# Mutating a minibinder against an HTH DNA binding domain-containing protein

The target, an HTH DNA binding domain-containing protein from Natronobacterium texcoconense (possibly one domain of it): MKRVTFRGRYPESVRHPIHRRITEVDGVSRGKLLAWGPRGSATTLAWYDAESAVVDELLAPIEAVSTVDLIAGDGGTYAFVHQSEYELESAIIELVTGARVVFLPPITFHDSGTVRFEAVGESSSLGEFYADIREYVGCEIERVRPFARRESRGELTERQRDALDAAVAVGYYDVPRTGAVADVAAELDCSRSTAGELIRKAEARVMTAAATSGGISDSV

The starting minibinder, 63 residues long: RKLSDDEFLELARELFDNQIETIEDFLDDTGDDEEDREELLEAIETIREMFDEFLRVYERRQQ

The two are predicted to dock like this:
């Protein structure tokens, strides 16, 4: 299996009404879809980087929204939203629900009109999804990771694995080095000290595993 | 209408459980590779961490 990060841009005609509102309302720059119901239910939990009053303004004009409950927290607002129906093209809904891949939260909607999400599946299934979805949205593959424990990380946490992948991508491990901890921190959207700690912990686990197993035979 | 605190938490749990069930169904349908299974179990753990973070925020609001 592989884990792929997609970056997409909807044509305006197929963009979800909530995502359209994010591009229009001042004071919110992104929303994260954290959880969603089974097919046939349009109940979701999301988070917005805005105060509850701004999130109320964001959602108020959407007629399909029938229930909203908001919880303000540090840095933003969690929102339960029930919609009477999905407001996406049925072809896109069928493509997503028929894909033999798993979509991982969060799905991030940005005020630039872009969406970012991850999916896990067999390479063939991911390739089919990508080929099909590109007919409806401007979608690009941002990152591909092997979903094999032994190849990419001993017993790394997801955050440690992401830090290691980011470090490779920015050239942190090039000789001579072409990227710094600051570049890794920017990629991870965290502080330099946090990025440095994640990298060091990932290195310790990988190098310890290699030393105790008699070789670095599966790193790629 | 507004949800009670207990209704809110139960609905949130149901949504996150649906994400987990989706991964579990995918694993049952496609994979018997132990490495793929471990990666999918880690995806489930990530979802549990997201739910735990939501709960911590929610509980702070209720104090």

The binder lays two helices across the site. Helix 1 rests on target strand residues including A35, W36, T43 and F80, and reaches target V102. Helix 2 runs from target M1 and V120, past P105, to Y78 and D74. All structures and binding effects here are model predictions, and experiments might show otherwise.

## N18W and I23R

Is the N18W, I23R candidate better than the starting design, worse, or tied? It is predicted to be far worse, so the start remains the current lead.

In helix 1, binder N18 hydrogen-bonds to the backbone of target W36, while binder I23 lies against target V102 and L104. The candidate cannot be placed reliably, so its contacts are unknown. Losing the hydrogen bond or bringing charge to a nonpolar patch could each be responsible.

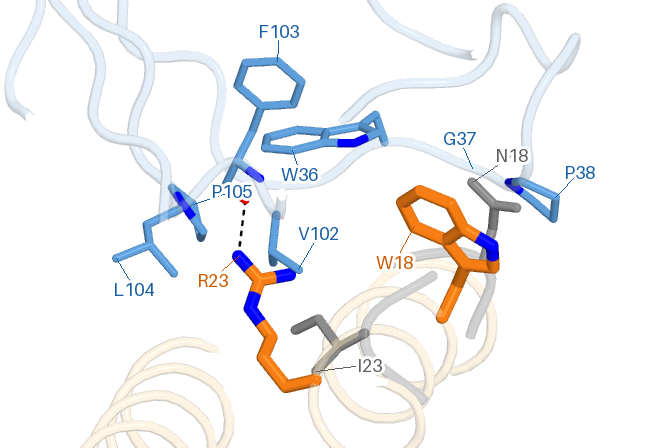
Binder N18W and I23R near target W36, P38, V102 and L104, with old side chains gray, new ones orange and target residues blue. Only one of the repeated predictions is pictured each time, with dashes for its possible hydrogen bonds; the text goes by what most predictions agree on, which may be fewer bonds.

## E35K and I47T

True or false: the E35K, I47T candidate binds less tightly than the current lead. True, as modelled, and it is dropped.

In helix 2, binder E35 only grazes target F147 and R150, while binder I47 rests on target P105. The candidate's placement is uncertain. Lysine might repel that arginine, and threonine offers the proline less nonpolar surface.

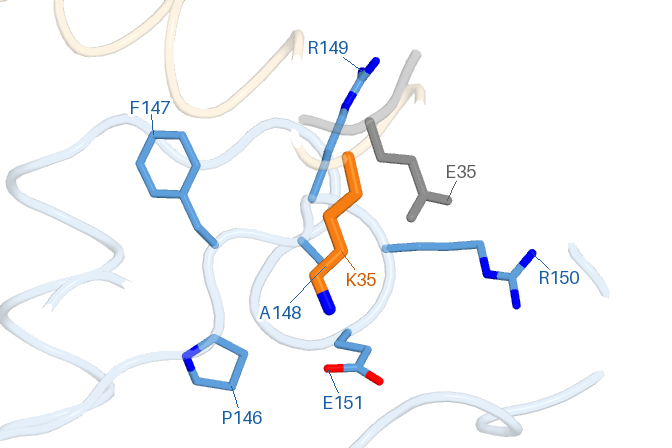
Binder E35K near target F147, R149 and R150, with the candidate overlaid on the earlier pose.

## F26M and R61Y

A colleague thinks F26M with R61Y weakens binding; is that so? No, predicted binding is comparable, and the current lead stays.

In helix 1, binder M26 keeps the phenylalanine's contacts with target M1 and V102 but loses V101. In helix 2, binder Y61 retains target I71 and adds A72. Binder N18 also loses its hydrogen bond, so gains and losses may offset each other.

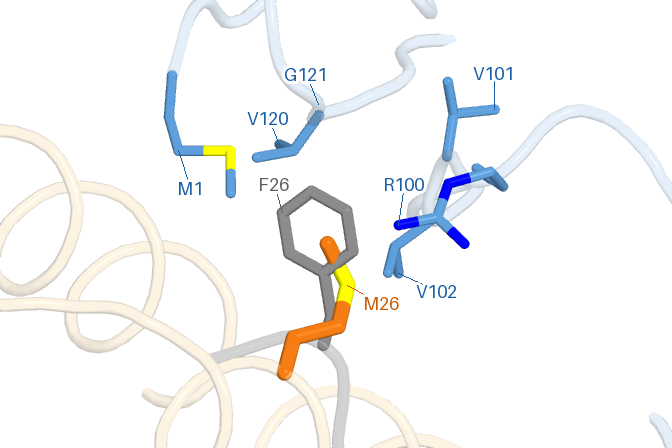
Binder F26M beside target M1, V101 and V102.

## L40W and T46D

Would swapping the current lead for the L40W, T46D candidate improve binding? Yes, an improvement is predicted, and both mutations carry forward.

Binder L40, in helix 2, touches target M1 and V120. Tryptophan keeps these and reaches target V102 and F147, suggesting that its broad ring fills this hydrophobic patch more fully. Binder position 46 makes no lasting contact before or after, though its contribution cannot be separated out.

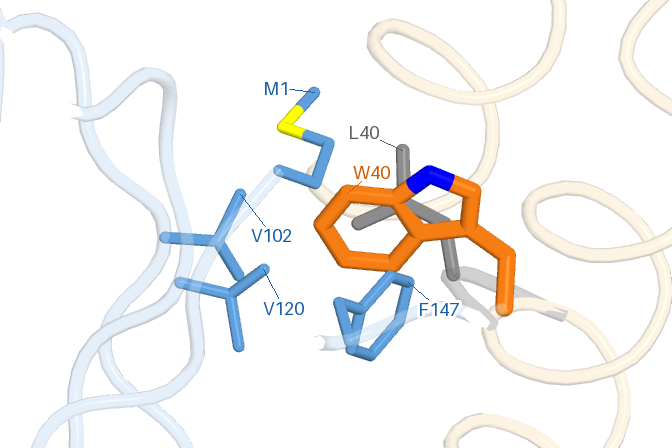
Binder L40W among target M1, V102, V120 and F147.

## R1G and E53R

Would you expect R1G with E53R to destabilise the complex? No, it is predicted to be stabilised, and this candidate becomes the current lead.

Binder E53, in helix 2, sits near the similarly negative target D74. Arginine only brushes target D74 and Y78, but plausibly relieves that repulsion. At the binder's N-terminus, glycine gives up a faint contact with target T67. Neither mutation is tested alone.

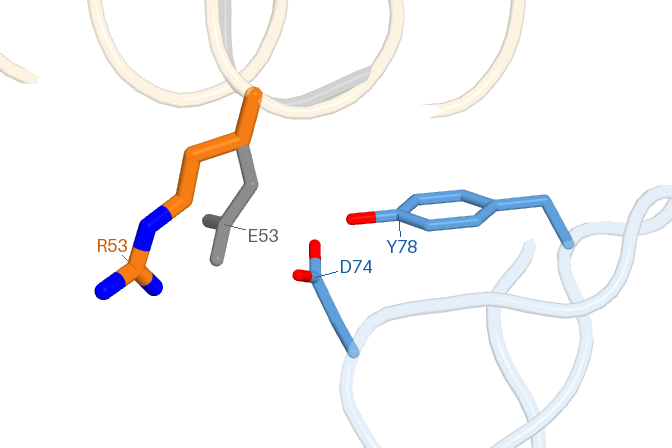
Binder E53R near target D74 and Y78, with the old binder overlaid on the new pose.

## A43I

In which direction does A43I push binding? Upward, by prediction, and the mutation is kept.

Binder A43, in helix 2, scarcely reaches target L104. Isoleucine settles against both target L104 and F147, probably filling nonpolar space that a methyl group leaves empty. Contacts elsewhere shift too, but the gain belongs to this single mutation.

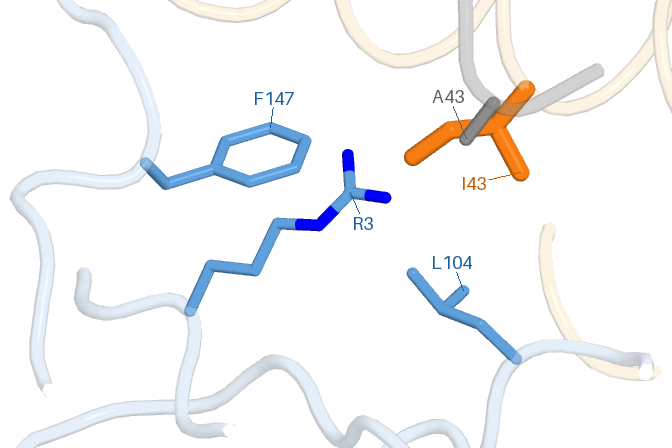
Binder A43I beside target R3, L104 and F147.

## L15R and R53Y

Better, worse or tie: which describes L15R with R53Y? Far worse in predicted binding, so both are discarded.

Binder L15, in helix 1, nestles among target W36, T43, T44, L45 and F80. Arginine gains a hydrogen bond to the target T43 backbone but loses T44 and L45, and burying its charge is probably costly. Binder Y53 replaces glancing contacts with a hydrogen bond to target D74 and packing against S191, yet removes a positive charge near target D74 and D189. New hydrogen bonds do not guarantee improvement.

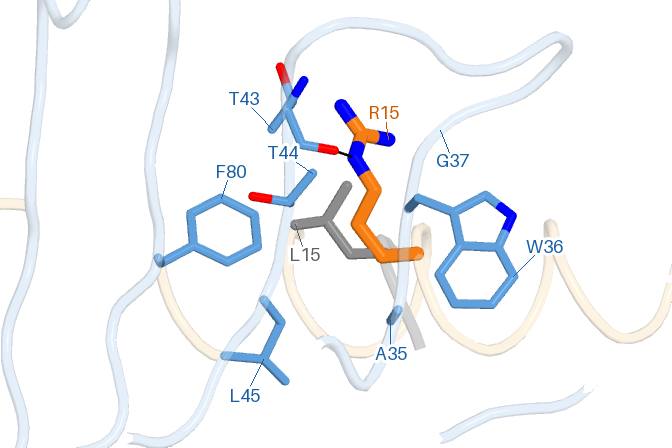
Binder L15R among target W36, T43, L45 and F80.

## L41E

True or false: L41E loosens binding relative to the current lead. False; computed binding is roughly equal, and the mutation is not kept.

Neither side chain at this helix 2 position steadily touches the target, which may explain the tolerance. A salt bridge appears between binder E35 and target R150 without evident benefit.

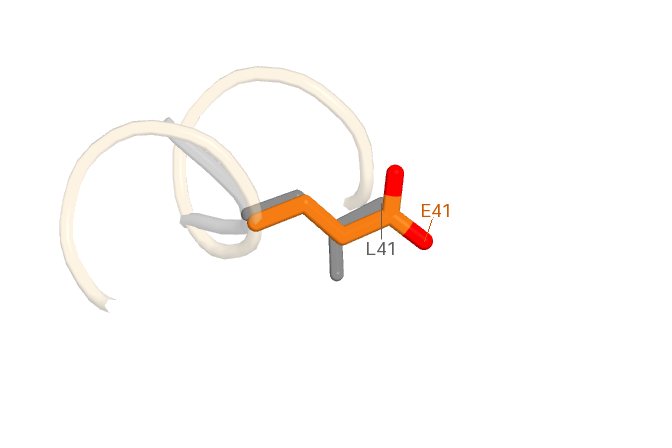
Binder L41E, with no target residue near enough to draw.

## E42D

Is a colleague justified in expecting poorer binding from E42D? No, modelled binding is comparable, and the current lead stands.

Binder E42, in helix 2, hydrogen-bonds to target T157 and Q160. The shorter aspartate loses these contacts. They may be worth little because water can satisfy the same polar groups.

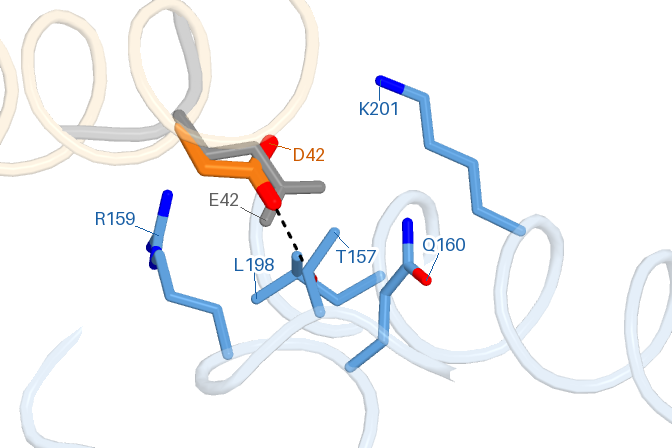
Binder E42D near target T157, R159 and Q160.

## L11T and E49N

Would adopting L11T with E49N improve on the current lead? No, the prediction is a sideways move, and neither is adopted.

In helix 1, binder T11 touches target F80 as leucine does. In helix 2, binder N49 loses the glutamate's hydrogen bonds to target S191 and T194, so these also appear dispensable.

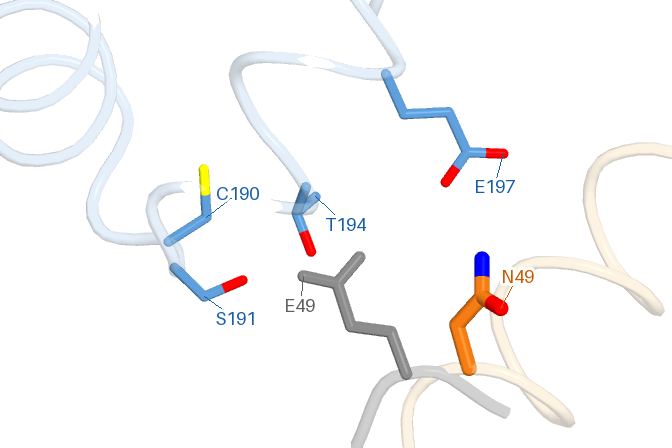
Binder E49N near target C190, S191 and T194.

## N18Y and W40L

Should N18Y with W40L destabilise the complex? Yes, a less stable complex is predicted, and the current lead is retained.

Binder Y18 lies against target W36, G37 and P38, but lacks the asparagine's hydrogen bonds to the target backbone. Binder L40 keeps target F147 while losing M1, V102 and V120. This fits the earlier gain with tryptophan, although either mutation could contribute.

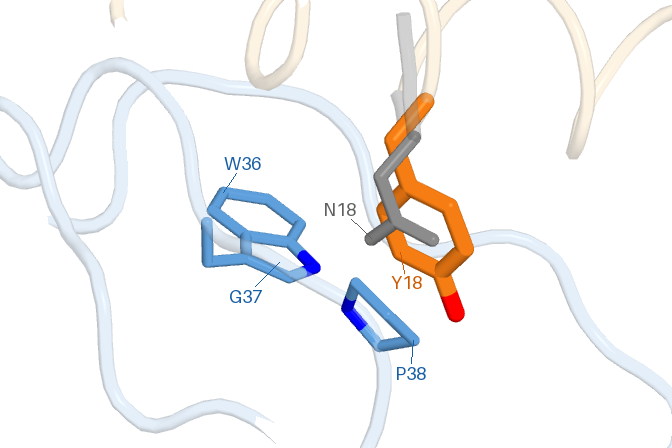
Binder N18Y beside target W36, G37 and P38.

## E39Q and I47P

Which way do E39Q and I47P move binding? Downward, as computed, so neither carries forward.

In helix 2, binder E39 touches target F147 and T157 and hydrogen-bonds to the target E158 backbone; glutamine holds none of these. Binder P47 still meets target P105, but proline lacks a backbone amide hydrogen and may distort the helix.

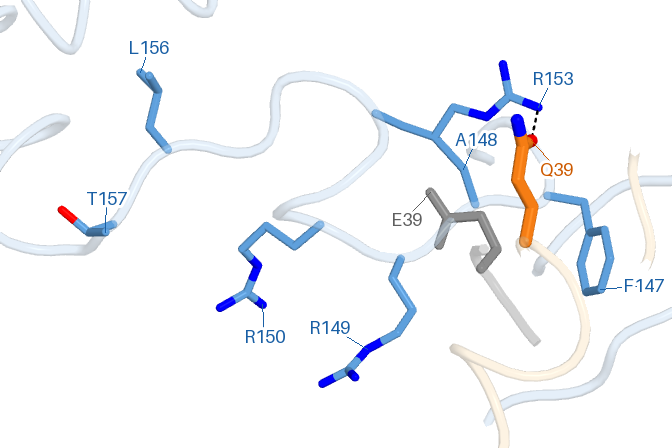
Binder E39Q near target F147, R150 and T157.

## G1E and I47V

How would you tag G1E with I47V: better, worse or tie? Worse, according to the prediction, and the candidate is set aside.

Binder E1 loses glycine's faint contacts with target T67, V68 and D69, and might be repelled by that aspartate. Binder V47 still touches target P105, perhaps less snugly, and some helix 1 contacts disappear. The contacts do not settle the cause.

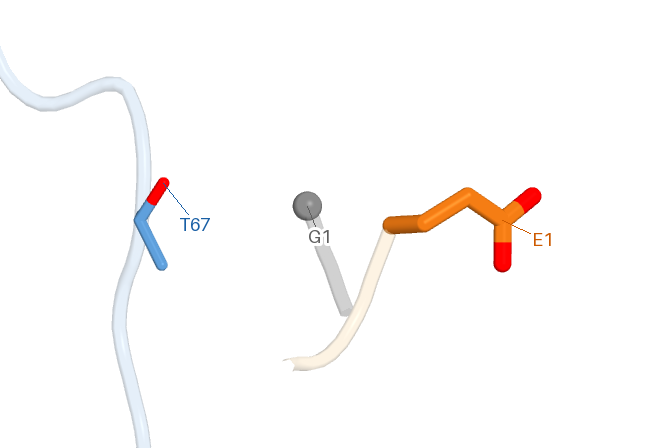
Binder G1E near target T67.

## L3M and L11I

True or false: the L3M, L11I candidate holds the target less tightly. False; predicted binding is about the same, and the current lead is unchanged.

In the binder's N-terminal loop, M3 just brushes target F80, where leucine has no steady contact. Binder I11 preserves the packing against target F80, as befits a conservative substitution.

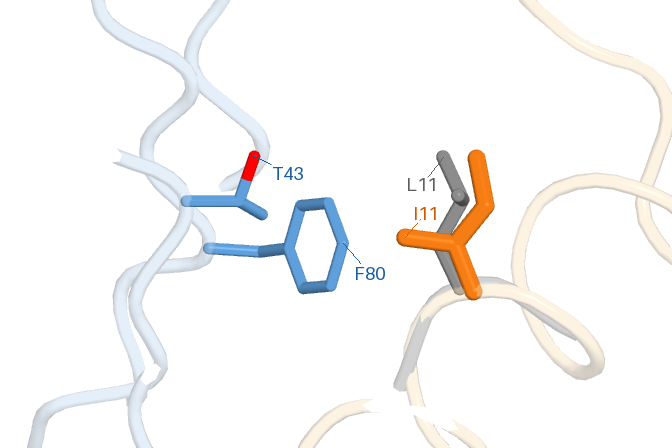
Binder L11I beside target T43 and F80.

## E49D and Y58L

A colleague suspects that E49D with Y58L binds more poorly; do you agree? No, it is predicted to bind more strongly, and it becomes the current lead.

Binder D49 keeps the hydrogen bonds to target S191 and T194 and adds packing against target C190 and S191, suggesting a closer fit. Further along helix 2, binder L58 only skims target I71, which tyrosine rests against. The gain cannot be assigned to either mutation alone.

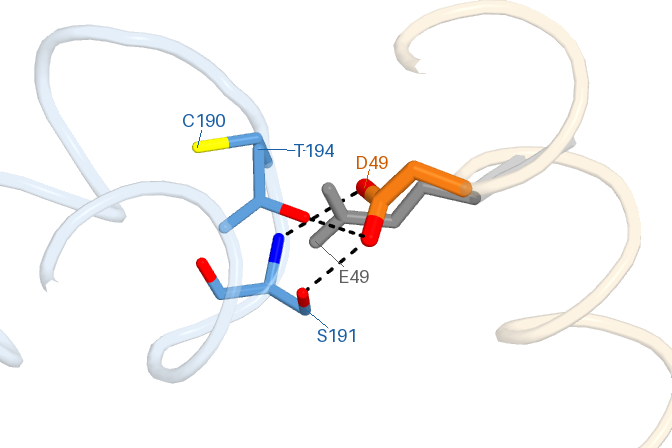
Binder E49D beside target C190, S191 and T194.

## The resulting design

The best design overall carries R1G, L40W, A43I, T46D, E49D, E53R and Y58L: GKLSDDEFLELARELFDNQIETIEDFLDDTGDDEEDREEWLEIIEDIRDMFDRFLRVLERRQQ

It is predicted to bind far better than the start, with a confidently modelled interface. Here binder D46 forms a salt bridge with target R159, and binder R53 with target D189.

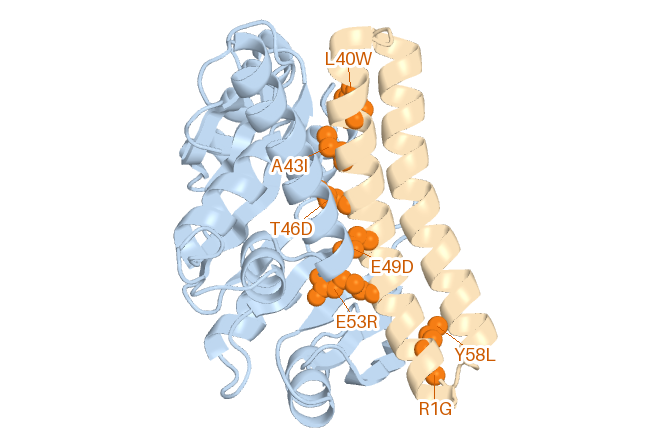
The whole final complex, with the target pale blue, the binder pale orange and side chains that differ from the start as orange spheres.

## What this target wants

The predictions favor hydrophobic side chains along helix 2: binder I43 against target L104 and F147, a large aromatic at binder position 40, and binder I47 against target P105. In helix 1, they favor nonpolar L15 and I23, with N18 bonding to the target backbone. Binder R53 and D49 appear to suit the polar surroundings. Of these preferences, only I43 is isolated; the rest are inferred from paired mutations.

Binder positions 3, 11, 41 and 42 tolerate the substitutions tried. The predictions disfavor candidates with arginine at binder position 15 or 23, an aromatic at 18, or threonine, valine or proline at 47.